Side-chain swaps in a nanobody against a phosphopantetheine-binding protein

The target is a phosphopantetheine-binding protein, or possibly one domain of it, from a Candidatus Rokubacteria bacterium.

Target sequence: MNDVSREVYRIVGETLRVPPGELRPDLPIRAIPNAESIKMLTVILKVEKQFDVEIPDEATFGIETVGQFDELVQMLAAERAAANAR

Starting nanobody: QVQLVESGGGSVQPGGSLRLSCVVSGYTSNYVIIGWFRQVPGKGLEWVSGIIRRTGSTYYADSVKGRFTISQDNAKNTVYLQMNSLKPEDTAMYYCAALILSDDTDDVYEYWGKGTQVTVSS

Modelled complex:
Amino acid sequence: MNDVSREVYRIVGETLRVPPGELRPDLPIRAIPNAESIKMLTVILKVEKQFDVEIPDEATFGIETVGQFDELVQMLAAERAAANAR
Amino acid sequence: QVQLVESGGGSVQPGGSLRLSCVVSGYTSNYVIIGWFRQVPGKGLEWVSGIIRRTGSTYYADSVKGRFTISQDNAKNTVYLQMNSLKPEDTAMYYCAALILSDDTDDVYEYWGKGTQVTVSS
């Protein structure tokens, strides 16, 4: 697990209050009681600030699990890092 | 000081529509969520919808998906809730809230409007 994924899982777990043993890549987001959107928006906002990224609304279409959300953030963070290196 | 002012509440028949407005001022952070919540007397506060101001990303409670639409007009510092196909169970006091992420920490600050009444009845 790389540093980006570690932070994504920390933000998700802390903000949505997911028990440590349940926070795994295949965990469906809709199965998380606190993912009732306002806290999920808080997750998105914290990730955007942490990695200086924008998560567009359409990029979340089809994201069903914590692992898929993590993969999206990894992709956006890598793109941001590449842009900053120029 | 952060201020939120709701407007647009009123009475309509079932199946009708209303558009709520929330004018938000007094913050400087780029990391802000504006959300709509509602409360029926004697019951707890229910989250309805939210929008991330920076990106326009939107989310909805299952009970309103397909009927309510949250949107924003950044030029007017205003967030809207378009409520269509209204039902008697949508009757509530509707509150606008701002959740603001601190620039330096993970702290989230909450600010609330005074609410606007929506009544759906024959």

All structures and outcomes here come from computer predictions of the complex and its interface, not from measurement. Residues are numbered sequentially along each chain, without an antibody numbering scheme.

The starting design, our first lead, sits against a helical stretch of the target. Its framework residues Phe37 and Trp47 meet target Ile38, while CDR1 covers target Leu41, Leu45 and Lys49. CDR2 rests on target Ile44, and its Arg54 forms salt bridges with target Glu48 and Glu54. The CDR3 backbone hydrogen-bonds to target Lys49.

1. Binder Ile33 rests against target Leu41 and Leu45. What does I33P do to binding? Prediction: A steep decline. The variant cannot be placed reliably on the target. Proline probably removes useful hydrophobic contact and may distort the backbone.

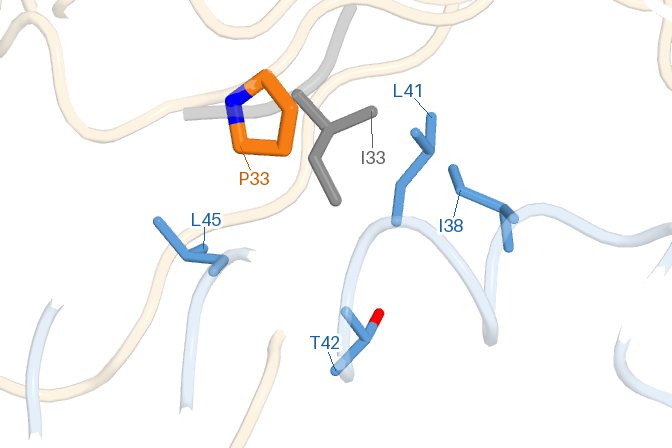
I33P near target Ile38, Leu41, Thr42 and Leu45, with the old side chain gray, the new one orange and target residues blue. Only one of the repeated predictions is pictured each time, with dashes for its possible hydrogen bonds; the text counts only contacts that most of the models share.

2. Binder Gly35 has no steady target contact, and the backbone of binder Asp103 hydrogen-bonds to target Lys49. Is G35M/D103K a downgrade from the current lead? Prediction: Yes, a downgrade. The new Met35 reaches target Ile38 and Leu41, and Lys103 keeps the backbone bond, but binder Arg54 loses its salt bridge to target Glu48. Added bulk may shift the binder, though neither swap is tested alone.

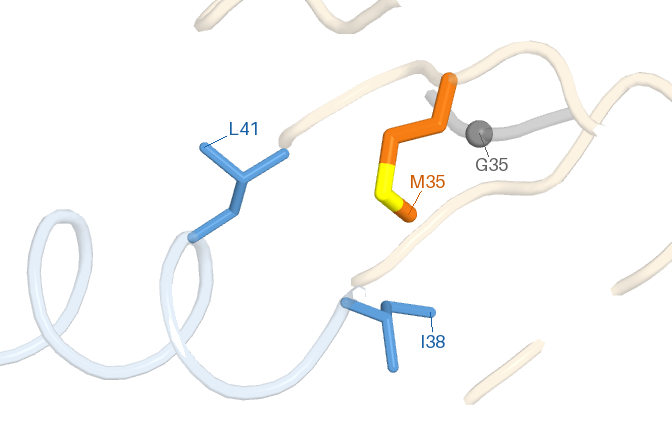
G35M with target Ile38 and Leu41.

3. Binder Tyr31 and Leu101 both lie against target Leu45 and Lys49, and Leu101 also meets target Lys46. Will Y31D/L101F let the binder engage more strongly? Prediction: No, far less strongly. No dependable binding arrangement emerges. A charge beside a hydrophobic surface, an oversized ring, or both could be responsible.

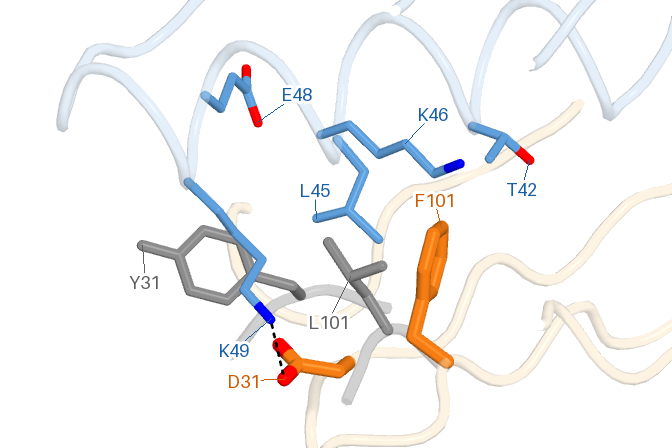
Y31D/L101F with target Thr42, Leu45, Lys46, Glu48 and Lys49.

4. Ile52, in the binder's CDR2, touches target Ile44. Should I52L be a priority when choosing binders to make? Prediction: Yes, expected binding rises. Leu52 touches target Leu41 as well as Ile44. Binder Trp47 also reaches that leucine, and binder Ser57 gains a hydrogen bond to the backbone of target Asp57. Branching farther from the backbone seems to fit this hydrophobic patch better. The variant becomes the current lead.

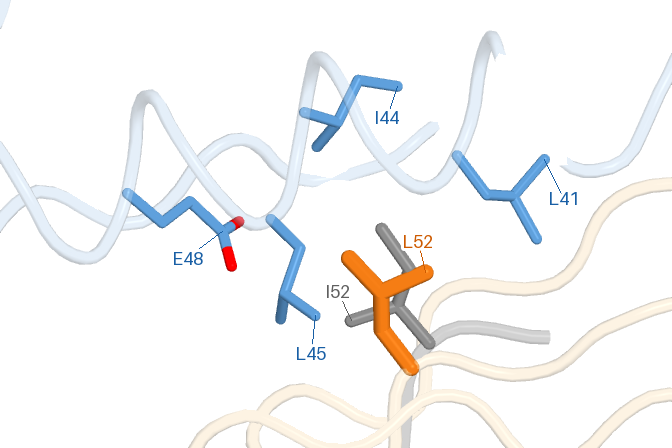
I52L with target Leu41, Ile44, Leu45 and Glu48.

5. Binder Thr55 sits against target Glu54, and binder Leu99 against target Ile38. How does T55R/L99I affect binding? Prediction: Decline. Ile99 keeps the old contact, and Arg55 forms salt bridges with target Glu48 and Glu54. However, binder Arg54 loses target Glu48, and binder Leu52 leaves target Leu41 and Ile44. The adjacent arginines may compete for partners at the expense of packing, although L99I could contribute.

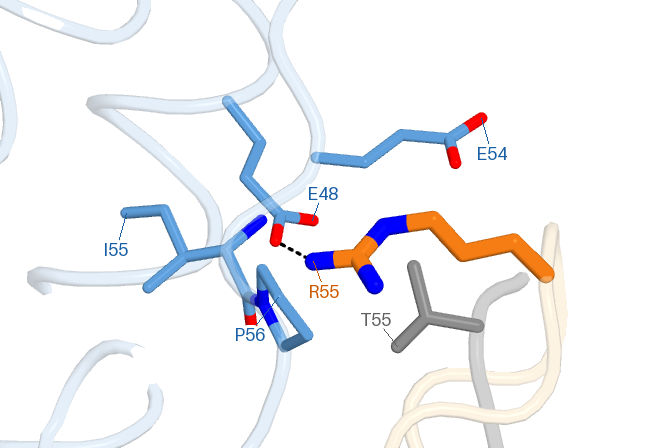
T55R with target Glu48, Glu54, Ile55 and Pro56.

6. Binder Ser57 touches target Asp57 and hydrogen-bonds to its backbone. Should S57K be considered a downgrade? Prediction: Yes, it falls below the current lead. The lysine only grazes the target stretch from Glu54 to Asp57, while binder Leu52 loses target Ile44 and binder Arg54 loses its bridge to target Glu54. Despite the nearby acids, a long charged chain seems to fit poorly here.

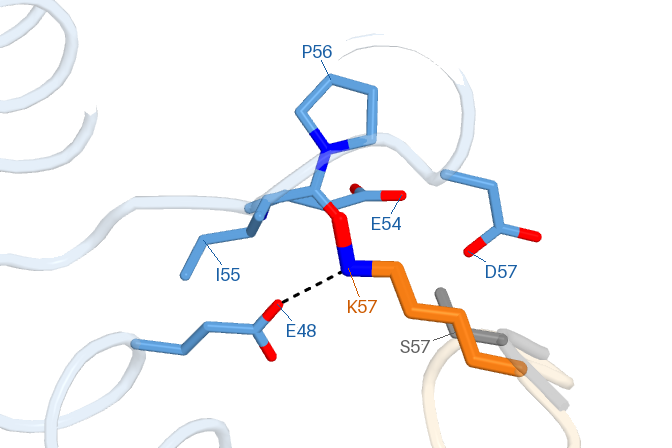
S57K with target Glu48, Glu54, Ile55, Pro56 and Asp57.

7. Binder Tyr31 leans on target Leu45 and Lys49. Will Y31F strengthen the binder's hold? Prediction: No, the modelled hold weakens. Phenylalanine keeps both contacts, though binder Ser57 stops packing against target Asp57. The missing hydroxyl may suit this partly polar site, but the contacts give no clear explanation.

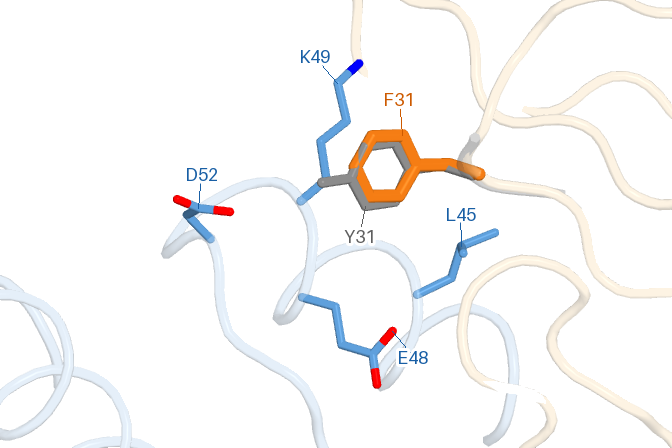
Y31F with target Leu45, Glu48, Lys49 and Asp52.

8. Binder Gly50 just brushes target Leu41. Does G50R deserve priority? Prediction: No, computed binding falls sharply. The binder finds no convincing position on the target. There is probably no room for a large charged side chain so close to the hydrophobic face of the helix.

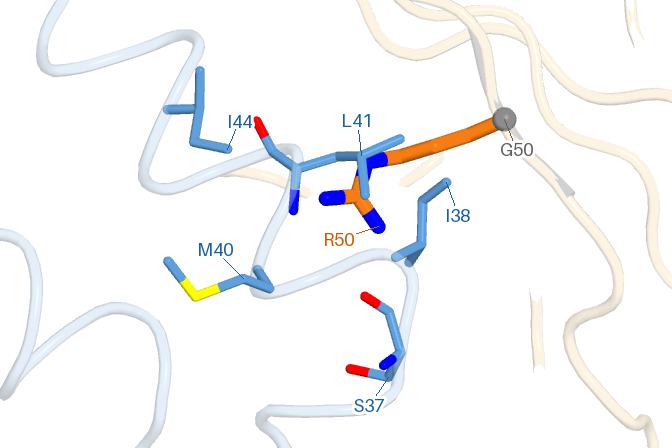
G50R laid onto the earlier design's pose, with target Ser37, Ile38, Met40, Leu41 and Ile44.

9. G50A adds only a methyl group to the same glycine beside target Leu41. What is the consequence for binding? Prediction: Decline. Alanine still hardly reaches that leucine, while binder Trp47 loses target Glu36 and Ile38, and binder Leu52 loses target Ile44. Even a small side chain appears to unsettle its neighbours.

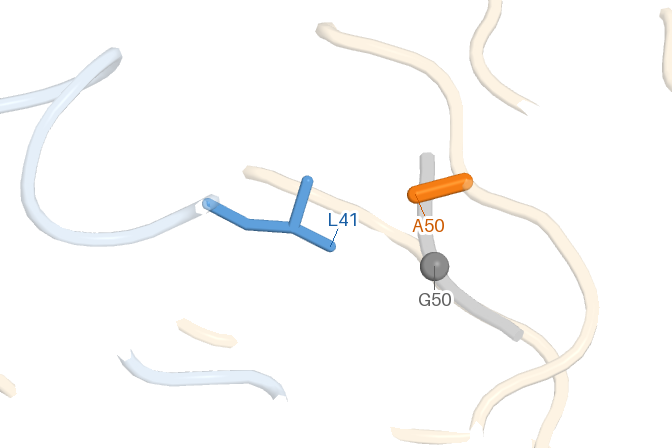
G50A with target Leu41.

10. Binder Ser102, in CDR3, hydrogen-bonds through its backbone to target Lys49. Is S102Q a downgrade? Prediction: Yes, a downgrade. Glutamine only skims the lysine, and the bond is gone, as is the one from binder Ser57 to target Asp57. Serine may support a loop shape that presents the backbone to the target.

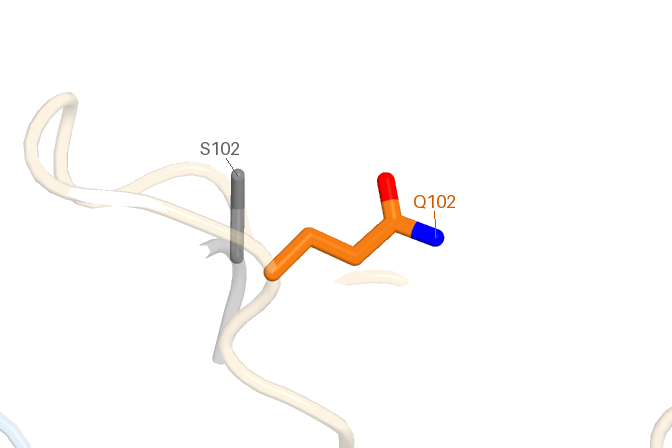
S102Q, with no target residue close enough to be drawn.

11. Binder Ile33 now contacts target Ile38, Leu41, Thr42 and Leu45, and binder Leu52 contacts target Leu41 and Ile44. Will I33T/L52F engage the target more strongly? Prediction: No, much less strongly. The complex has no reliable arrangement. Threonine adds polarity and phenylalanine adds bulk over the same hydrophobic patch, so either might spoil the fit.

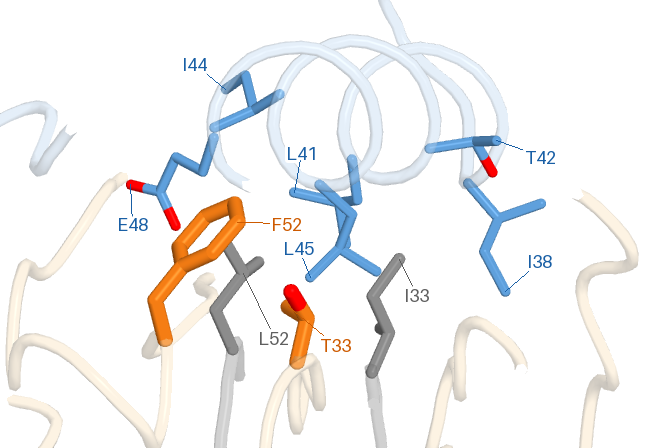
I33T/L52F with target Ile38, Leu41, Thr42, Ile44, Leu45 and Glu48.

12. Binder Thr58 hydrogen-bonds to target Asp57 through both backbone and side chain. Is T58K worth prioritizing? Prediction: Yes, expected binding rises. Lys58 keeps only the backbone bond, and binder Leu52 gains contact with target Leu45. A positive charge near the aspartate plausibly helps, although no salt bridge appears at this step. T58K joins I52L in the current lead.

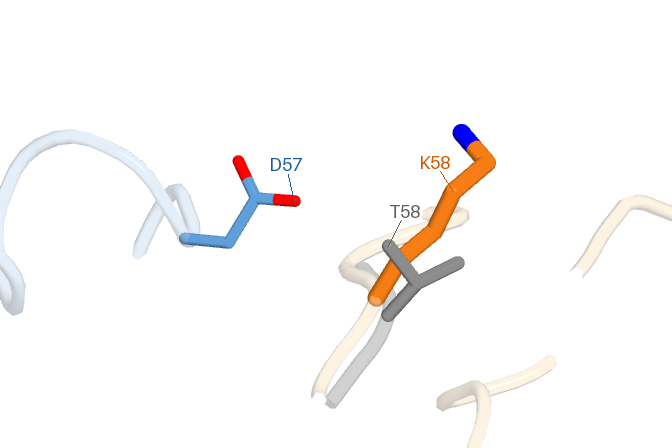
T58K with target Asp57.

13. Binder Thr55 touches target Glu54, while binder Ser57 touches target Asp57 and bonds to the backbone of target Ile55. Which word describes the effect of T55S/S57L? Prediction: Improvement. Ser55 hydrogen-bonds to target Glu48, and Leu57 settles against target Ile44, Ile55 and Pro56. Binder Lys58 now forms a salt bridge with target Asp57, and binder Tyr59 trades target Ile44 and Asp57 for Ala35 and Met40. The new bonds and the leucine's packing may both help, and the two swaps are carried forward together.

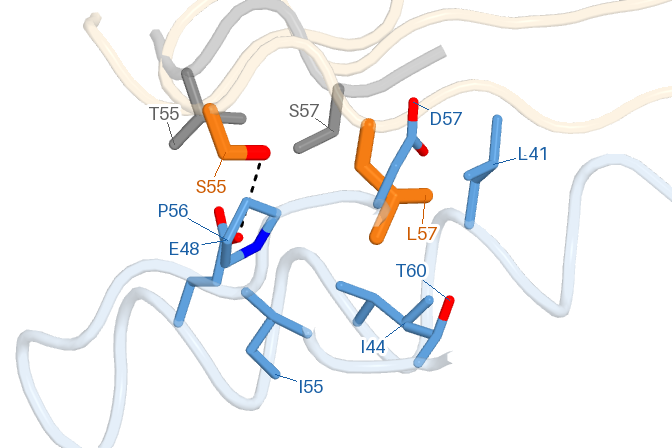
T55S/S57L with target Leu41, Ile44, Glu48, Ile55, Pro56, Asp57 and Thr60.

14. Binder Tyr31 still lies on target Leu45 and Lys49. Does Y31E count as a downgrade from the current lead? Prediction: Yes, it does. Glutamate keeps the lysine contact but loses the leucine and sits near target Glu48. Repulsion between the acids may outweigh a new salt bridge from binder Asp103 to target Lys49.

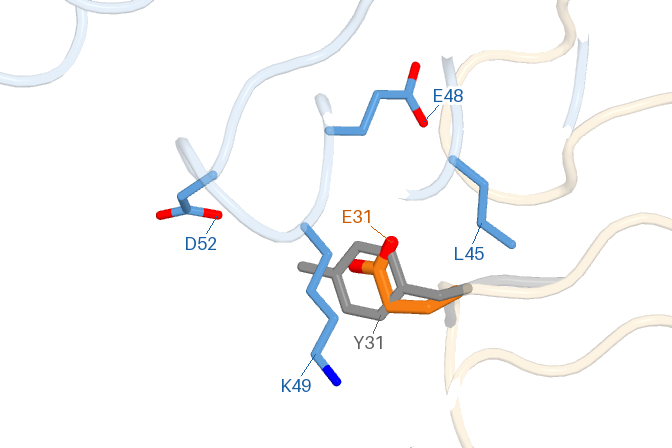
Y31E with target Leu45, Glu48, Lys49 and Asp52.

15. Binder Tyr59 covers target Met40 and Leu41 and hydrogen-bonds to the backbone of target Ala35. Will Y59D make the binder engage more strongly? Prediction: No, about as strongly. Aspartate retains only the leucine contact. Binder Asp62 loses target Glu36, while the backbone of binder Thr105 gains a bond to target Lys49. The aromatic ring seems dispensable, but the current lead stays unchanged.

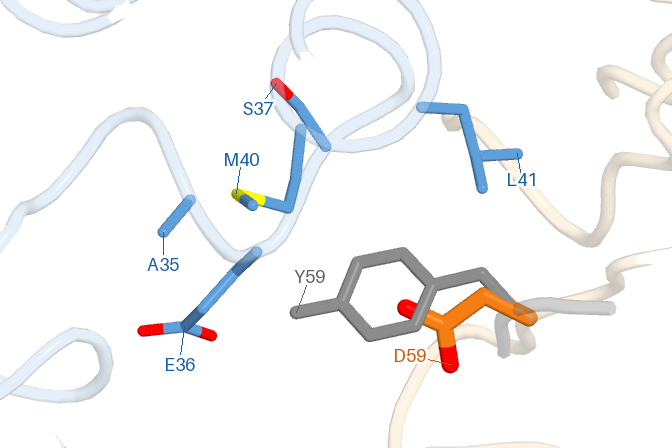
Y59D with target Ala35, Glu36, Ser37, Met40 and Leu41.

16. Binder Gly50 lightly touches target Ile38 and Leu41, and binder Tyr59 meets target Ala35, Met40 and Leu41. Should G50L/Y59K be high on the list to make? Prediction: No, modelled binding drops steeply. Both new side chains contact target Ser37 and Leu41. Leu50 also reaches target Ile38, which binder Ile33 and Trp47 lose. Crowding at position 50 would agree with steps 8 and 9, though the lysine may share the blame.

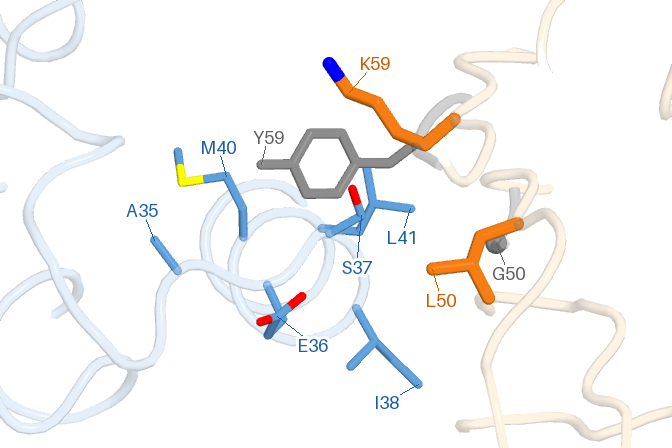
G50L/Y59K with target Ala35, Glu36, Ser37, Ile38, Met40 and Leu41.

17. Binder Tyr31 rests on target Leu45 and Lys49, and binder Tyr59 contacts target Ala35, Met40 and Leu41. What does Y31N/Y59M bring? Prediction: Improvement. Asn31 keeps target Lys49, and Met59 keeps target Met40 and Leu41. Binder Arg54 gains contact with target Asp52 and Val53, including a hydrogen bond to the aspartate's backbone, while binder Ile33 loses target Ile38. A neutral polar group may suit the first site and a flexible hydrophobic chain the second, but their effects cannot be separated. Both swaps are kept.

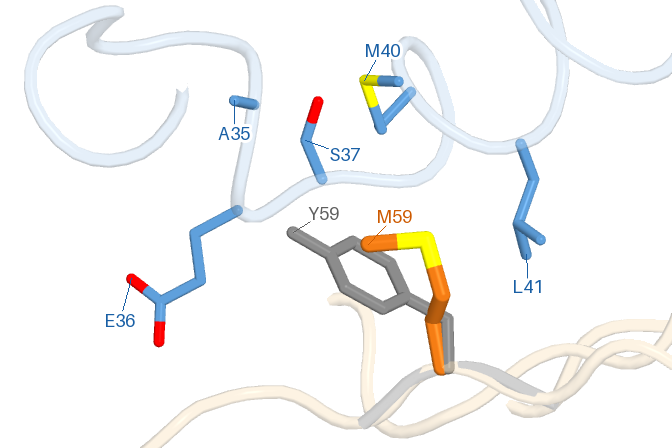
Y59M with target Ala35, Glu36, Ser37, Met40 and Leu41.

The best design overall carries Y31N/I52L/T55S/S57L/T58K/Y59M. It is predicted to bind far better than the starting nanobody, and its interface is modelled with confidence.

Final sequence: QVQLVESGGGSVQPGGSLRLSCVVSGYTSNNVIIGWFRQVPGKGLEWVSGILRRSGLKMYADSVKGRFTISQDNAKNTVYLQMNSLKPEDTAMYYCAALILSDDTDDVYEYWGKGTQVTVSS

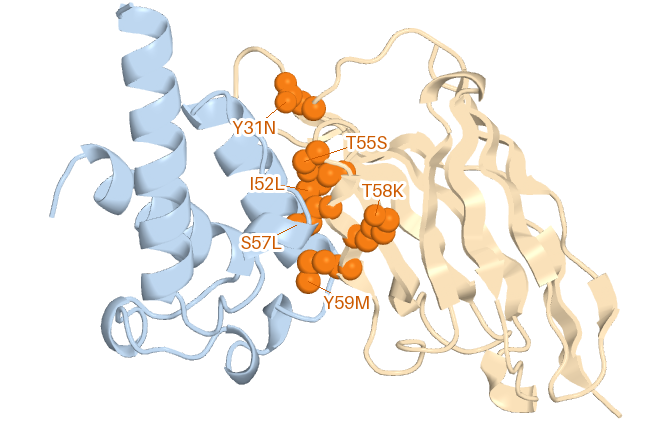
The whole final complex, with the target pale blue, the binder pale orange and side chains that differ from the start shown as orange spheres.

For this target, the predictions favor closely fitted hydrophobic cover over Ile38, Met40, Leu41, Ile44 and Leu45. The binder supplies it with Ile33, Phe37, Trp47, Leu52, Leu57, Met59, Leu99 and Leu101. Leucine at 52 helps on its own, whereas position 59 is more forgiving and tolerates even aspartate.

Around that patch, they favor well-placed polar partners. Binder Arg54 pairs with target Asp52 and Glu54, binder Ser55 with target Glu48, and binder Lys58 with target Asp57. Target Lys49 is met by the binder's neutral Asn31 and by the backbone of its Ser102 and Asp103.

On the binder, the predictions argue against replacing Gly50, and against proline at 33, an acid or phenylalanine at 31, lysine at 57 and glutamine at 102. Added bulk or an extra salt bridge is not expected to pay off when it displaces contacts that neighbouring residues already make.